# Substitutions in a nanobody designed against an alphaproteobacterial transcriptional regulator

The target was a transcriptional regulator from Alphaproteobacteria, or possibly one domain of it. Its site comprised a helical face, where small residues lay between charged ones, and a neighbouring strand running into a loop.

Target sequence: MRTTLSSLALLAGLLASAGLAHSARAAELVMLEQQGCEWCAMWHEQIGPIYPKTEEGRRAPLRQVDIHAPMPDDLSEIRSDHFTPTFVLVEDGVEIGRIRGYPGEDFFWGCWAGFWRIWTRPRRSEAPWRCRMRPHDS

Starting nanobody (VHH) sequence: QVQLVESGGGLVQPGGSLRLSCAASRSISSMILVGWYRQAPGKERESVASHILGDGIKYADSVKGRFTISRDNAKNTVYLQMNSLKPEDTAVYYCTTLDYDEGEFSWGQGTQVTVSS

Modelled complex:
């Protein structure tokens, strides 16, 4: 009678799968972009090659979305933005923050540091946190 | 909204030094980022030095070993010490901050640095 080993393996597998699935599924960085976007091209040149190797990139893998295409069904609750690039941090289908624009590497990483704070501080508001450049002429 | 005022720019000969100051109208101790960007005529803005809270200090390769960013939280002031200046350092230098509560990246009006004989 060989029946006891299967139950232990199933329990261990379920616990591991549940933890990994939840973490891996939890967040994405949705990049709203379009053809001919020079700032998008700069991001892909400067950040793109290293992003998957960073803690940020592992926590929220990049997902590219063309602003001229229909929004994927699982992102239907995310407000589109015609300003490109715009990076939307999505967790469990819900936008929790966004980075509007890409003036350079330090802006992007500074905004990402703001995303880390969202996860470490209880939020008083359900409104998404927004990271942007000052909207008027500099 | 934070106001940033840069000072300390000027005309200096190659090999010289300048110290830039940036006075902030609000506390900088909790800013996610303080930094310095520069823009030369006809060129894109480029990051020179930055300090991201909890992540450390980063310099552009072209200024490493010559420039040093620092801050004095008690005075709400960010500094850029620039040594061994070169003509290619000629630009308008902007102090920058990123405030978490506003989510706003800000810069001042800049201070001109000209390195010429």
């Amino acid at each position: 009678m060989r029946t006891t080993l299967s139950s232990l393996a199933l329990l261990a597998g379920l616990l591991a799968s549940a933890g990994l699935a939840h973490s891996a599924r939890a967040a994405e960085l949705v990049m709203l972009e379009q053809q001919g976007c020079e700032w998008c091209a700069m991001w892909h040149e400067q950040i793109g090659p290293i992003y998957p190797k960073t803690e940020e990139g592992r926590r929220a893998p990049l997902r590219q979305v063309d602003i001229h295409a229909p929004m994927p069904d699982d992102l239907s609750e995310i407000r589109s933005d015609h300003f490109t690039p715009t990076f939307v941090l999505v967790e469990d289908g819900v936008e929790i923050g966004r980075i509007r624009g890409y003036p350079g590497e330090d802006f992007f990483w500074g905004c990402w540091a703001g995303f880390w704070r969202i996860w470490t501080r209880p939020r008083r508001s359900e409104a998404p946190w927004r990271c942007r450049m000052r909207p008027h002429d500099s | 909204q934070v106001q940033l005022v840069e000072s300390g720019g000027g005309l200096v000969q190659p090999g010289g030094s300048l110290r830039l100051s940036c006075a902030a109208s609000r506390s900088i101790s909790s800013m996610i980022l303080v930094g310095w960007y520069r823009q030369a005529p006809g060129k894109e803005r480029e990051s020179v030095a930055s300090h991201i809270l909890g992540d450390g200090i980063k310099y552009a390769d072209s200024v490493k070993g010559r420039f040093t960013i620092s801050r004095d939280n008690a005075k709400n002031t960010v500094y850029l010490q620039m040594n061994s200046l070169k003509p290619e350092d000629t630009a308008v230098y902007y102090c920058t901050t990123l405030d978490y509560d506003e989510g706003e990246f800000s810069w001042g009006q800049g201070t001109q640095v000209t390195v010429s004989s």

All structures and binding outcomes were computed, not measured. Residues are numbered sequentially along each chain, without an antibody numbering scheme.

In the starting binder, the CDR3 backbone hydrogen-bonded along the target, joining Tyr100 to target Trp129, Gly103 to Arg132, and Phe105 to Arg132 and Arg134. Leu98, also in CDR3, lay against target Gly110, Cys111 and Cys131. Ile32 and Leu33 of CDR1 and Ile52 of CDR2 met the helix. Each variant was made from, and compared with, the best design so far, termed the template.

## p.Ser50Arg + p.Tyr100Phe

With p.Ser50Arg + p.Tyr100Phe, predicted binding went up. In CDR2, Ser50 had lacked a steady contact, whereas the longer, cationic Arg50 formed a salt bridge with target Asp106. Phe100 retained the tyrosine's contacts with target Gly114, Arg117, Arg121 and Trp129 and added the hydrophobic Ile118. Either gain could have contributed, and the variant became the template.

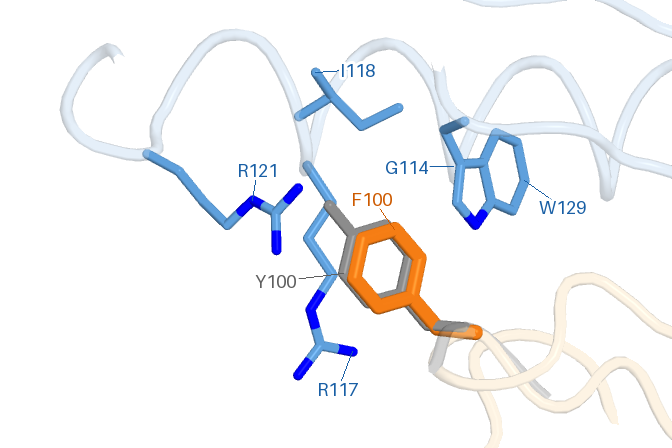
p.Tyr100Phe is shown with the old side chain in gray, the new in orange, and target Gly114, Arg117, Ile118, Arg121 and Trp129 in blue. Throughout, dashed lines are the polar contacts of just the one model drawn; the text follows the consensus of the predictions, so the two can differ.

## p.Ile52Asp + p.Phe105Met

After p.Ile52Asp + p.Phe105Met, modelled binding deteriorated sharply. Binder Ile52 had rested on target Trp109, and Phe105 on target Phe107, but the variant could not be placed reliably. A carboxylate beside tryptophan and the loss of an aromatic pairing were both plausible costs. The template was retained.

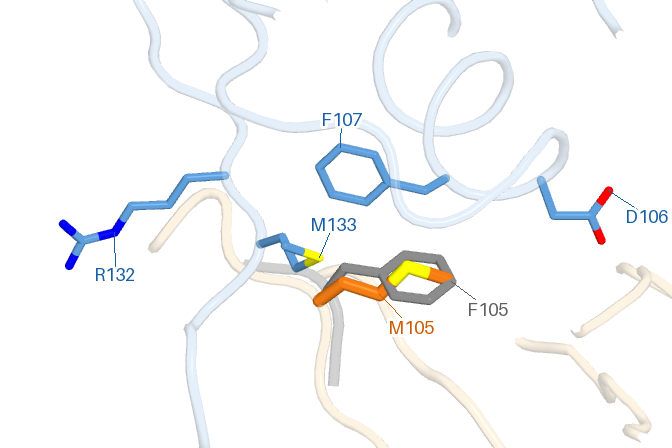
p.Phe105Met is shown beside target Asp106, Phe107, Arg132 and Met133.

## p.Glu104Asp + p.Ser106Asp

With p.Glu104Asp + p.Ser106Asp, the computed complex seemed far more loosely bound. Both original CDR3 residues had leaned against target Arg134. Although acids might appear suited to an arginine, no dependable arrangement emerged, perhaps because aspartate disfavours the extended backbone used in strand pairing. Neither substitution was kept.

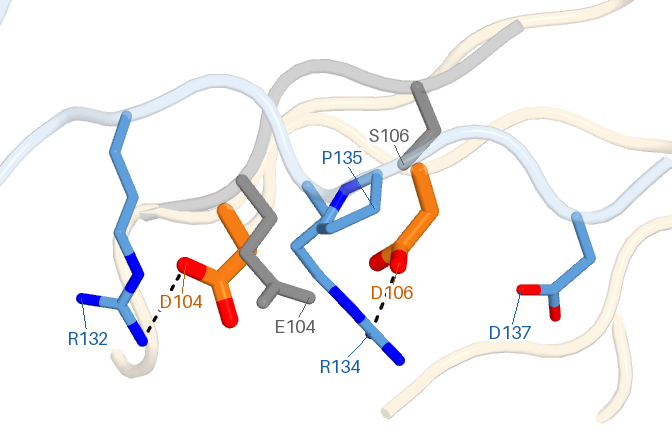
p.Glu104Asp + p.Ser106Asp is shown with target Arg132, Arg134, Pro135 and Asp137.

## p.Ser30Asp + p.Phe100Ile

Swapping in p.Ser30Asp + p.Phe100Ile left a much weaker predicted binder. Ser30 in CDR1 had only grazed target Arg117, while Phe100 had spanned the target helix and Trp129. The variant's position was uncertain, but branched isoleucine probably replaced the flat ring poorly; a cost from Asp30 could not be excluded. The template stood.

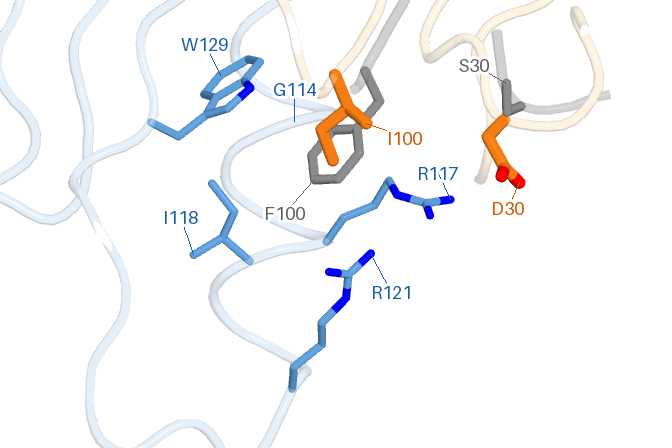
p.Ser30Asp + p.Phe100Ile is shown near target Gly114, Arg117, Ile118 and Trp129.

## p.Leu33His + p.Glu104Thr

With p.Leu33His + p.Glu104Thr applied, expected binding was reduced. Binder Leu33 had brushed target Asp106 and Gly110, whereas His33 settled against Gly110. Thr104 still met target Arg134 but lacked glutamate's complementary charge. That change, or the accompanying loss of Arg50 packing against target Asp106, may have explained the decline. The variant was discarded.

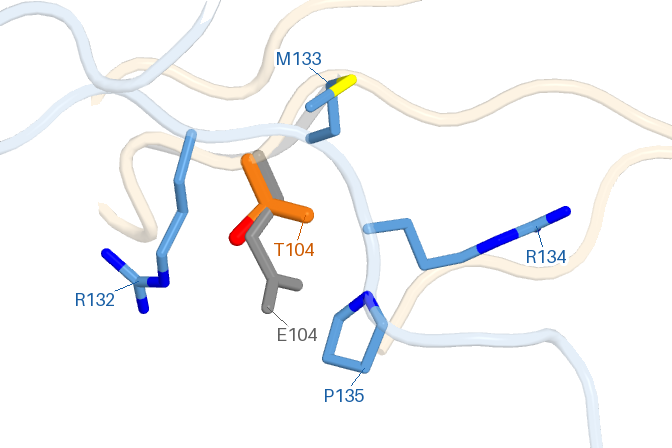
p.Glu104Thr is shown beside target Arg132, Met133, Arg134 and Pro135.

## p.Ile32Val + p.Arg50Ser

For p.Ile32Val + p.Arg50Ser, predicted binding went down steeply. Binder Val32 preserved isoleucine's contact with target Ala113, but Ser50 scarcely reached target Asp106 and the salt bridge disappeared. The lost charge pair was the likelier cause, although the smaller valine was not tested separately. The template kept Ile32 and Arg50.

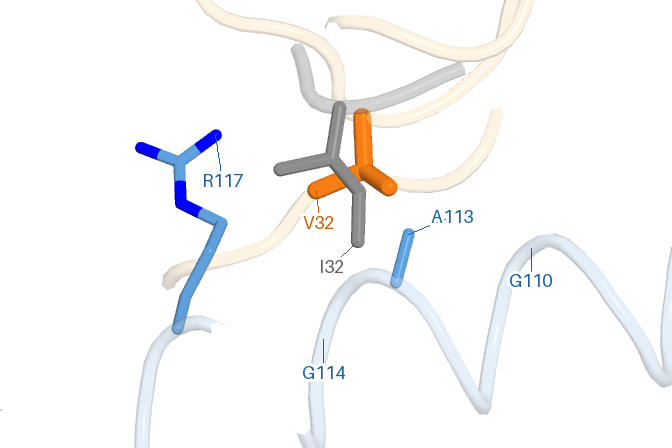
p.Ile32Val is shown against target Gly110, Ala113, Gly114 and Arg117.

## p.Ile32Leu + p.Phe100Tyr

Modelled binding after p.Ile32Leu + p.Phe100Tyr remained comparable. Binder Leu32 extended the contact with target Ala113 to Gly114 and Trp129. Tyr100 held the backbone hydrogen bond to target Trp129 but gave up packing against Ile118 and Arg121. Gains and losses may have cancelled, and the template was unchanged.

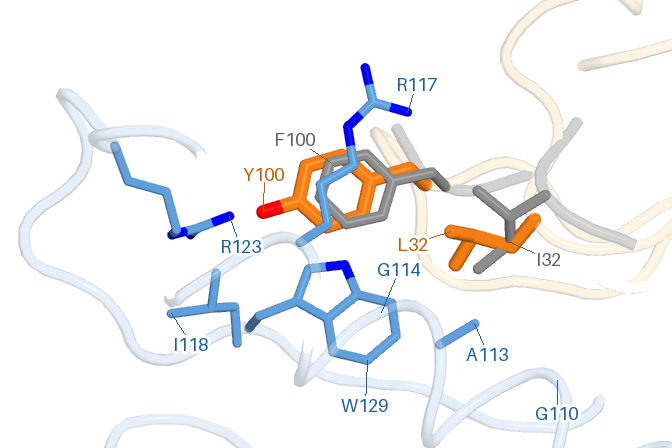
p.Ile32Leu + p.Phe100Tyr is shown with target Ala113, Gly114, Arg117, Ile118 and Trp129.

## p.Gly103Val + p.Phe105Tyr

With p.Gly103Val + p.Phe105Tyr, the predicted complex seemed much more loosely bound. Both original residues had paired with the backbone of target Arg132, and the variant had no well-defined placement. Valine may have resisted a conformation open to glycine, or the added hydroxyl may have fitted poorly beside target Phe107. Both substitutions were dropped.

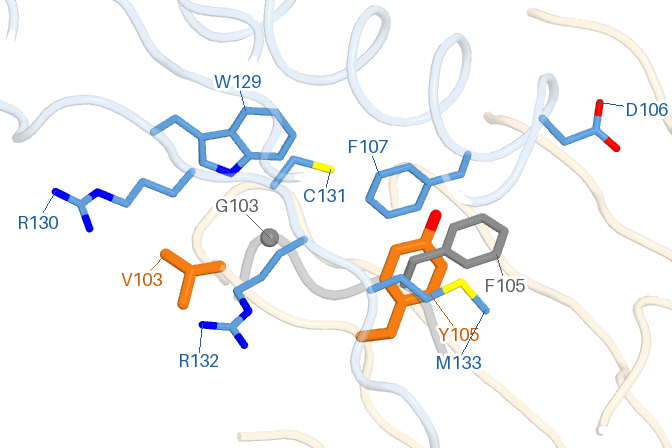
p.Gly103Val + p.Phe105Tyr is shown alongside target Phe107 and Trp129 through Met133.

## p.Gly103Ile + p.Ser106Phe

Introducing p.Gly103Ile + p.Ser106Phe gave a far weaker binder in the computation. The Gly103 backbone bond to target Arg132 and the Ser106 contact with target Arg134 could no longer be assigned with confidence. A branched residue had again replaced glycine, suggesting limited room or strict backbone geometry, though the bulky Phe106 offered another explanation. The template was retained.

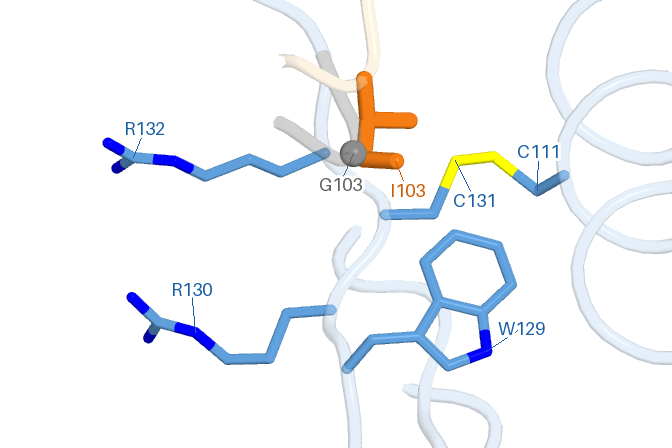
p.Gly103Ile is shown near target Cys111 and Trp129 through Arg132.

## p.Phe100Tyr + p.Glu102Gln

With p.Phe100Tyr + p.Glu102Gln applied, binding was predicted to be enhanced. Binder Tyr100 again relinquished target Ile118 and Arg121, and Gln102 in CDR3, like glutamate before it, only skimmed target Arg130 and Arg132. These local contacts did not explain the improvement. Elsewhere, binder Leu33 gained packing against target Gly110, framework Ser47 met target Glu105, and Arg50 added a salt bridge to that glutamate, suggesting a subtle repositioning. This variant became the template.

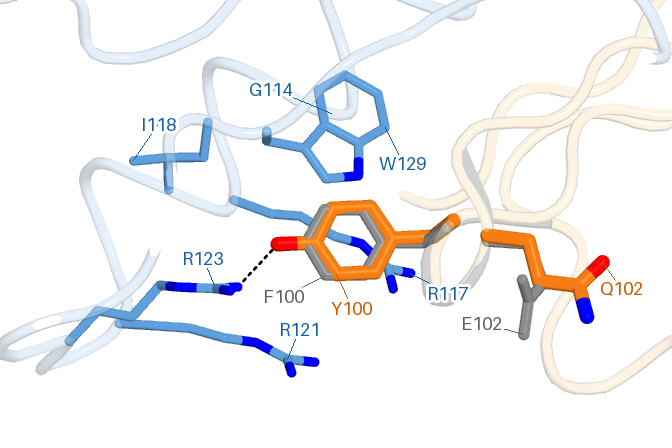
p.Phe100Tyr + p.Glu102Gln is shown with target Gly114, Arg117, Ile118, Arg121 and Trp129.

## p.Arg50Asn + p.Leu98Asp

Under p.Arg50Asn + p.Leu98Asp, computed binding fell greatly. Binder Arg50 had paired with target Glu105 and Asp106 and lain against Trp109, while Leu98 had covered target Gly110 and Cys131. No reliable complex was obtained. Neutral asparagine could not replace the salt bridges, and aspartate probably brought charge into a nonpolar patch. Neither was carried forward.

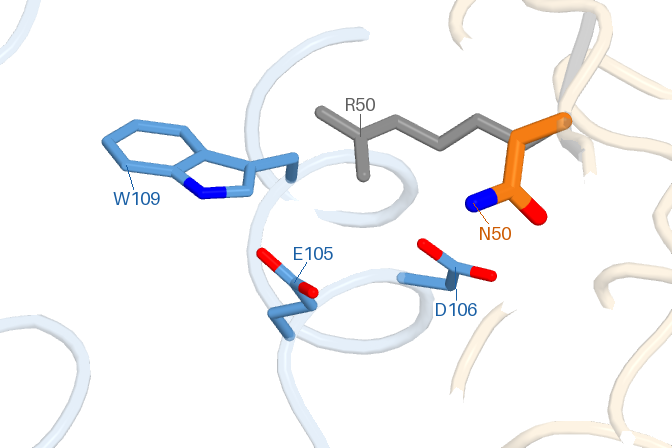
p.Arg50Asn is shown near target Glu105, Asp106 and Trp109, with the variant laid onto the template's pose.

## p.Ile52Asn + p.Phe105Ala

Predicted binding after p.Ile52Asn + p.Phe105Ala deteriorated severely. The binder's orientation was unresolved, but polar asparagine and small alanine presumably withdrew the hydrophobic cover that Ile52 and Phe105 had given target Trp109 and Phe107. Because these positions again changed together, their contributions could not be separated. The template stood.

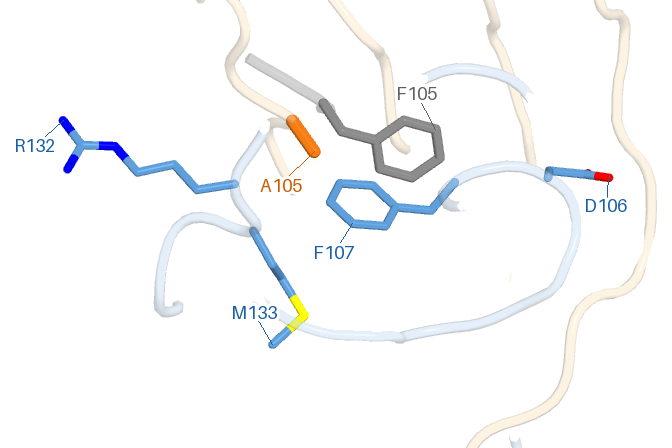
p.Phe105Ala is shown beside target Asp106, Phe107, Arg132 and Met133.

## p.Leu33Tyr + p.Phe105Val

With p.Leu33Tyr + p.Phe105Val, the modelled complex seemed far less tightly bound. Binder Leu33 had fitted against target Asp106 and Gly110, where tyrosine may have been too large, while valine may have been too short to replace Phe105 against target Phe107. The variant yielded no trustworthy geometry to test either idea and was set aside.

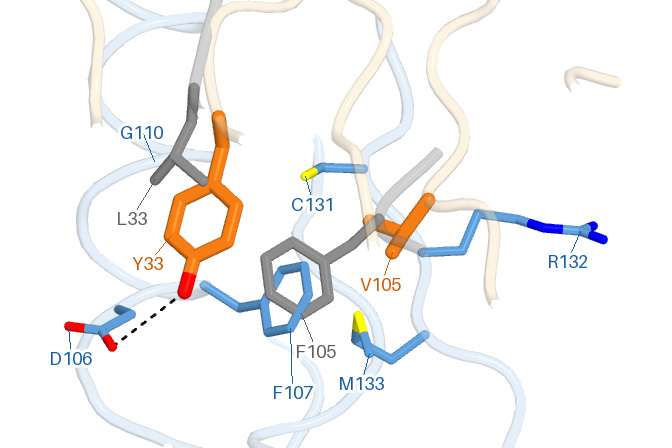
p.Leu33Tyr + p.Phe105Val is shown with target Asp106, Phe107, Gly110 and Cys131 through Met133.

## p.Ile32Tyr + p.Leu33Arg

Swapping in p.Ile32Tyr + p.Leu33Arg left a binder expected to be much weaker. Ile32 had contacted target Ala113 and Arg117, and Leu33 target Asp106 and Gly110. Although arginine could in principle have paired with that aspartate, no convincing binding mode appeared. Larger, more polar side chains may have prevented close approach to the helix. The template was unchanged.

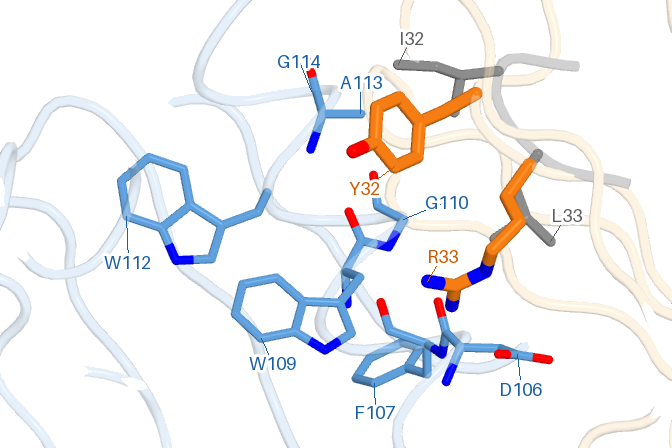
p.Ile32Tyr + p.Leu33Arg is shown near target Asp106, Trp109, Gly110 and Ala113, with the variant superimposed on the template's pose.

## p.Phe105Trp + p.Ser106Tyr

With p.Phe105Trp + p.Ser106Tyr applied, predicted binding was greatly reduced. Binder Phe105 had combined packing against target Phe107 with backbone pairing, and Ser106 had lightly touched target Arg134. The variant could not be positioned with confidence. Its larger rings may have crowded this closely paired segment, and neither was kept.

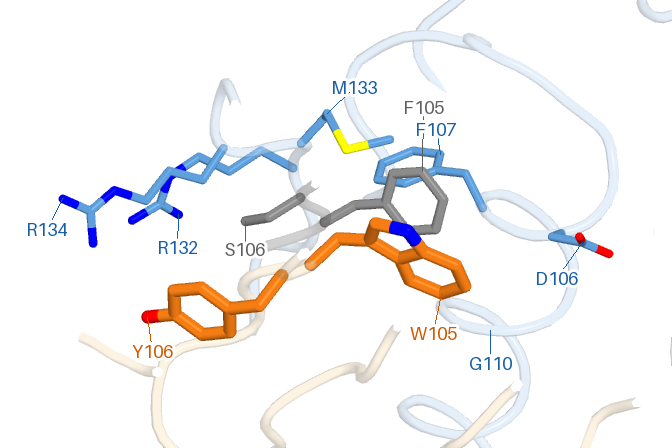
p.Phe105Trp + p.Ser106Tyr is shown beside target Phe107, Gly110 and Arg132 through Arg134.

## p.Ile32Leu + p.Leu53Glu

For p.Ile32Leu + p.Leu53Glu, computed binding went up. In CDR2, Leu53 had hardly reached target Arg117, whereas Glu53 formed a salt bridge with it. Binder Leu32 kept target Ala113 and exchanged Arg117 for Gly114 and Trp129. Binder Ser30 gained a backbone hydrogen bond to target Arg117, while Ile52 and Tyr100 picked up target Gly110 and Ile118, respectively. Conversely, Leu33 left target Gly110, and Ser47 and Arg50 lost their contacts with target Glu105.

Leu32 had earlier appeared in a variant with no net effect, so the new salt bridge was the more plausible contributor, although it was not isolated. Both substitutions were kept.

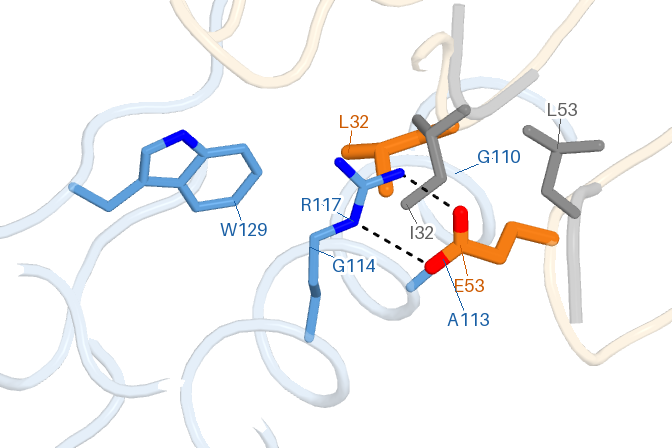
p.Ile32Leu + p.Leu53Glu is shown with target Gly110, Ala113, Gly114, Arg117 and Trp129.

## p.Ile32Leu + p.Ser50Arg + p.Leu53Glu + p.Glu102Gln

The best design overall carried these four substitutions, with position 100 restored to tyrosine. It was predicted to bind far better than the starting nanobody, and its interface was modelled with confidence.

Final sequence: QVQLVESGGGLVQPGGSLRLSCAASRSISSMLLVGWYRQAPGKERESVARHIEGDGIKYADSVKGRFTISRDNAKNTVYLQMNSLKPEDTAVYYCTTLDYDQGEFSWGQGTQVTVSS

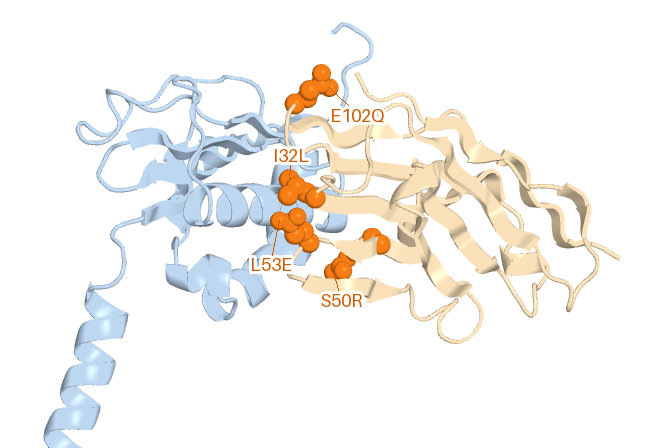
The whole final complex is shown with the target in pale blue, the binder in pale orange, and side chains differing from the start as orange spheres.

## What the predictions favored

The predictions favored a CDR3 paired along the target backbone, with Gly103 at target Arg132, Phe105 against target Phe107, and hydrophobic Leu98 over target Gly110 and Cys131. Binder position 100 accommodated phenylalanine or tyrosine between the helix and target Trp129. On the helix, they favored medium-sized aliphatic residues at binder positions 32, 33 and 52, flanked by complementary charges: Arg50 for target Asp106 and Glu53 for target Arg117.

Changes to avoid, by the same predictions, included branched residues at binder position 103, any tested replacement of Phe105, loss of the ring at 100 or the charge at 50, and polar or bulky residues at the aliphatic contacts. Variants that shortened binder Glu104 or replaced Ser106 with an acid or aromatic also fared worse. Because substitutions were always tested in pairs, each single-position preference remained an inference.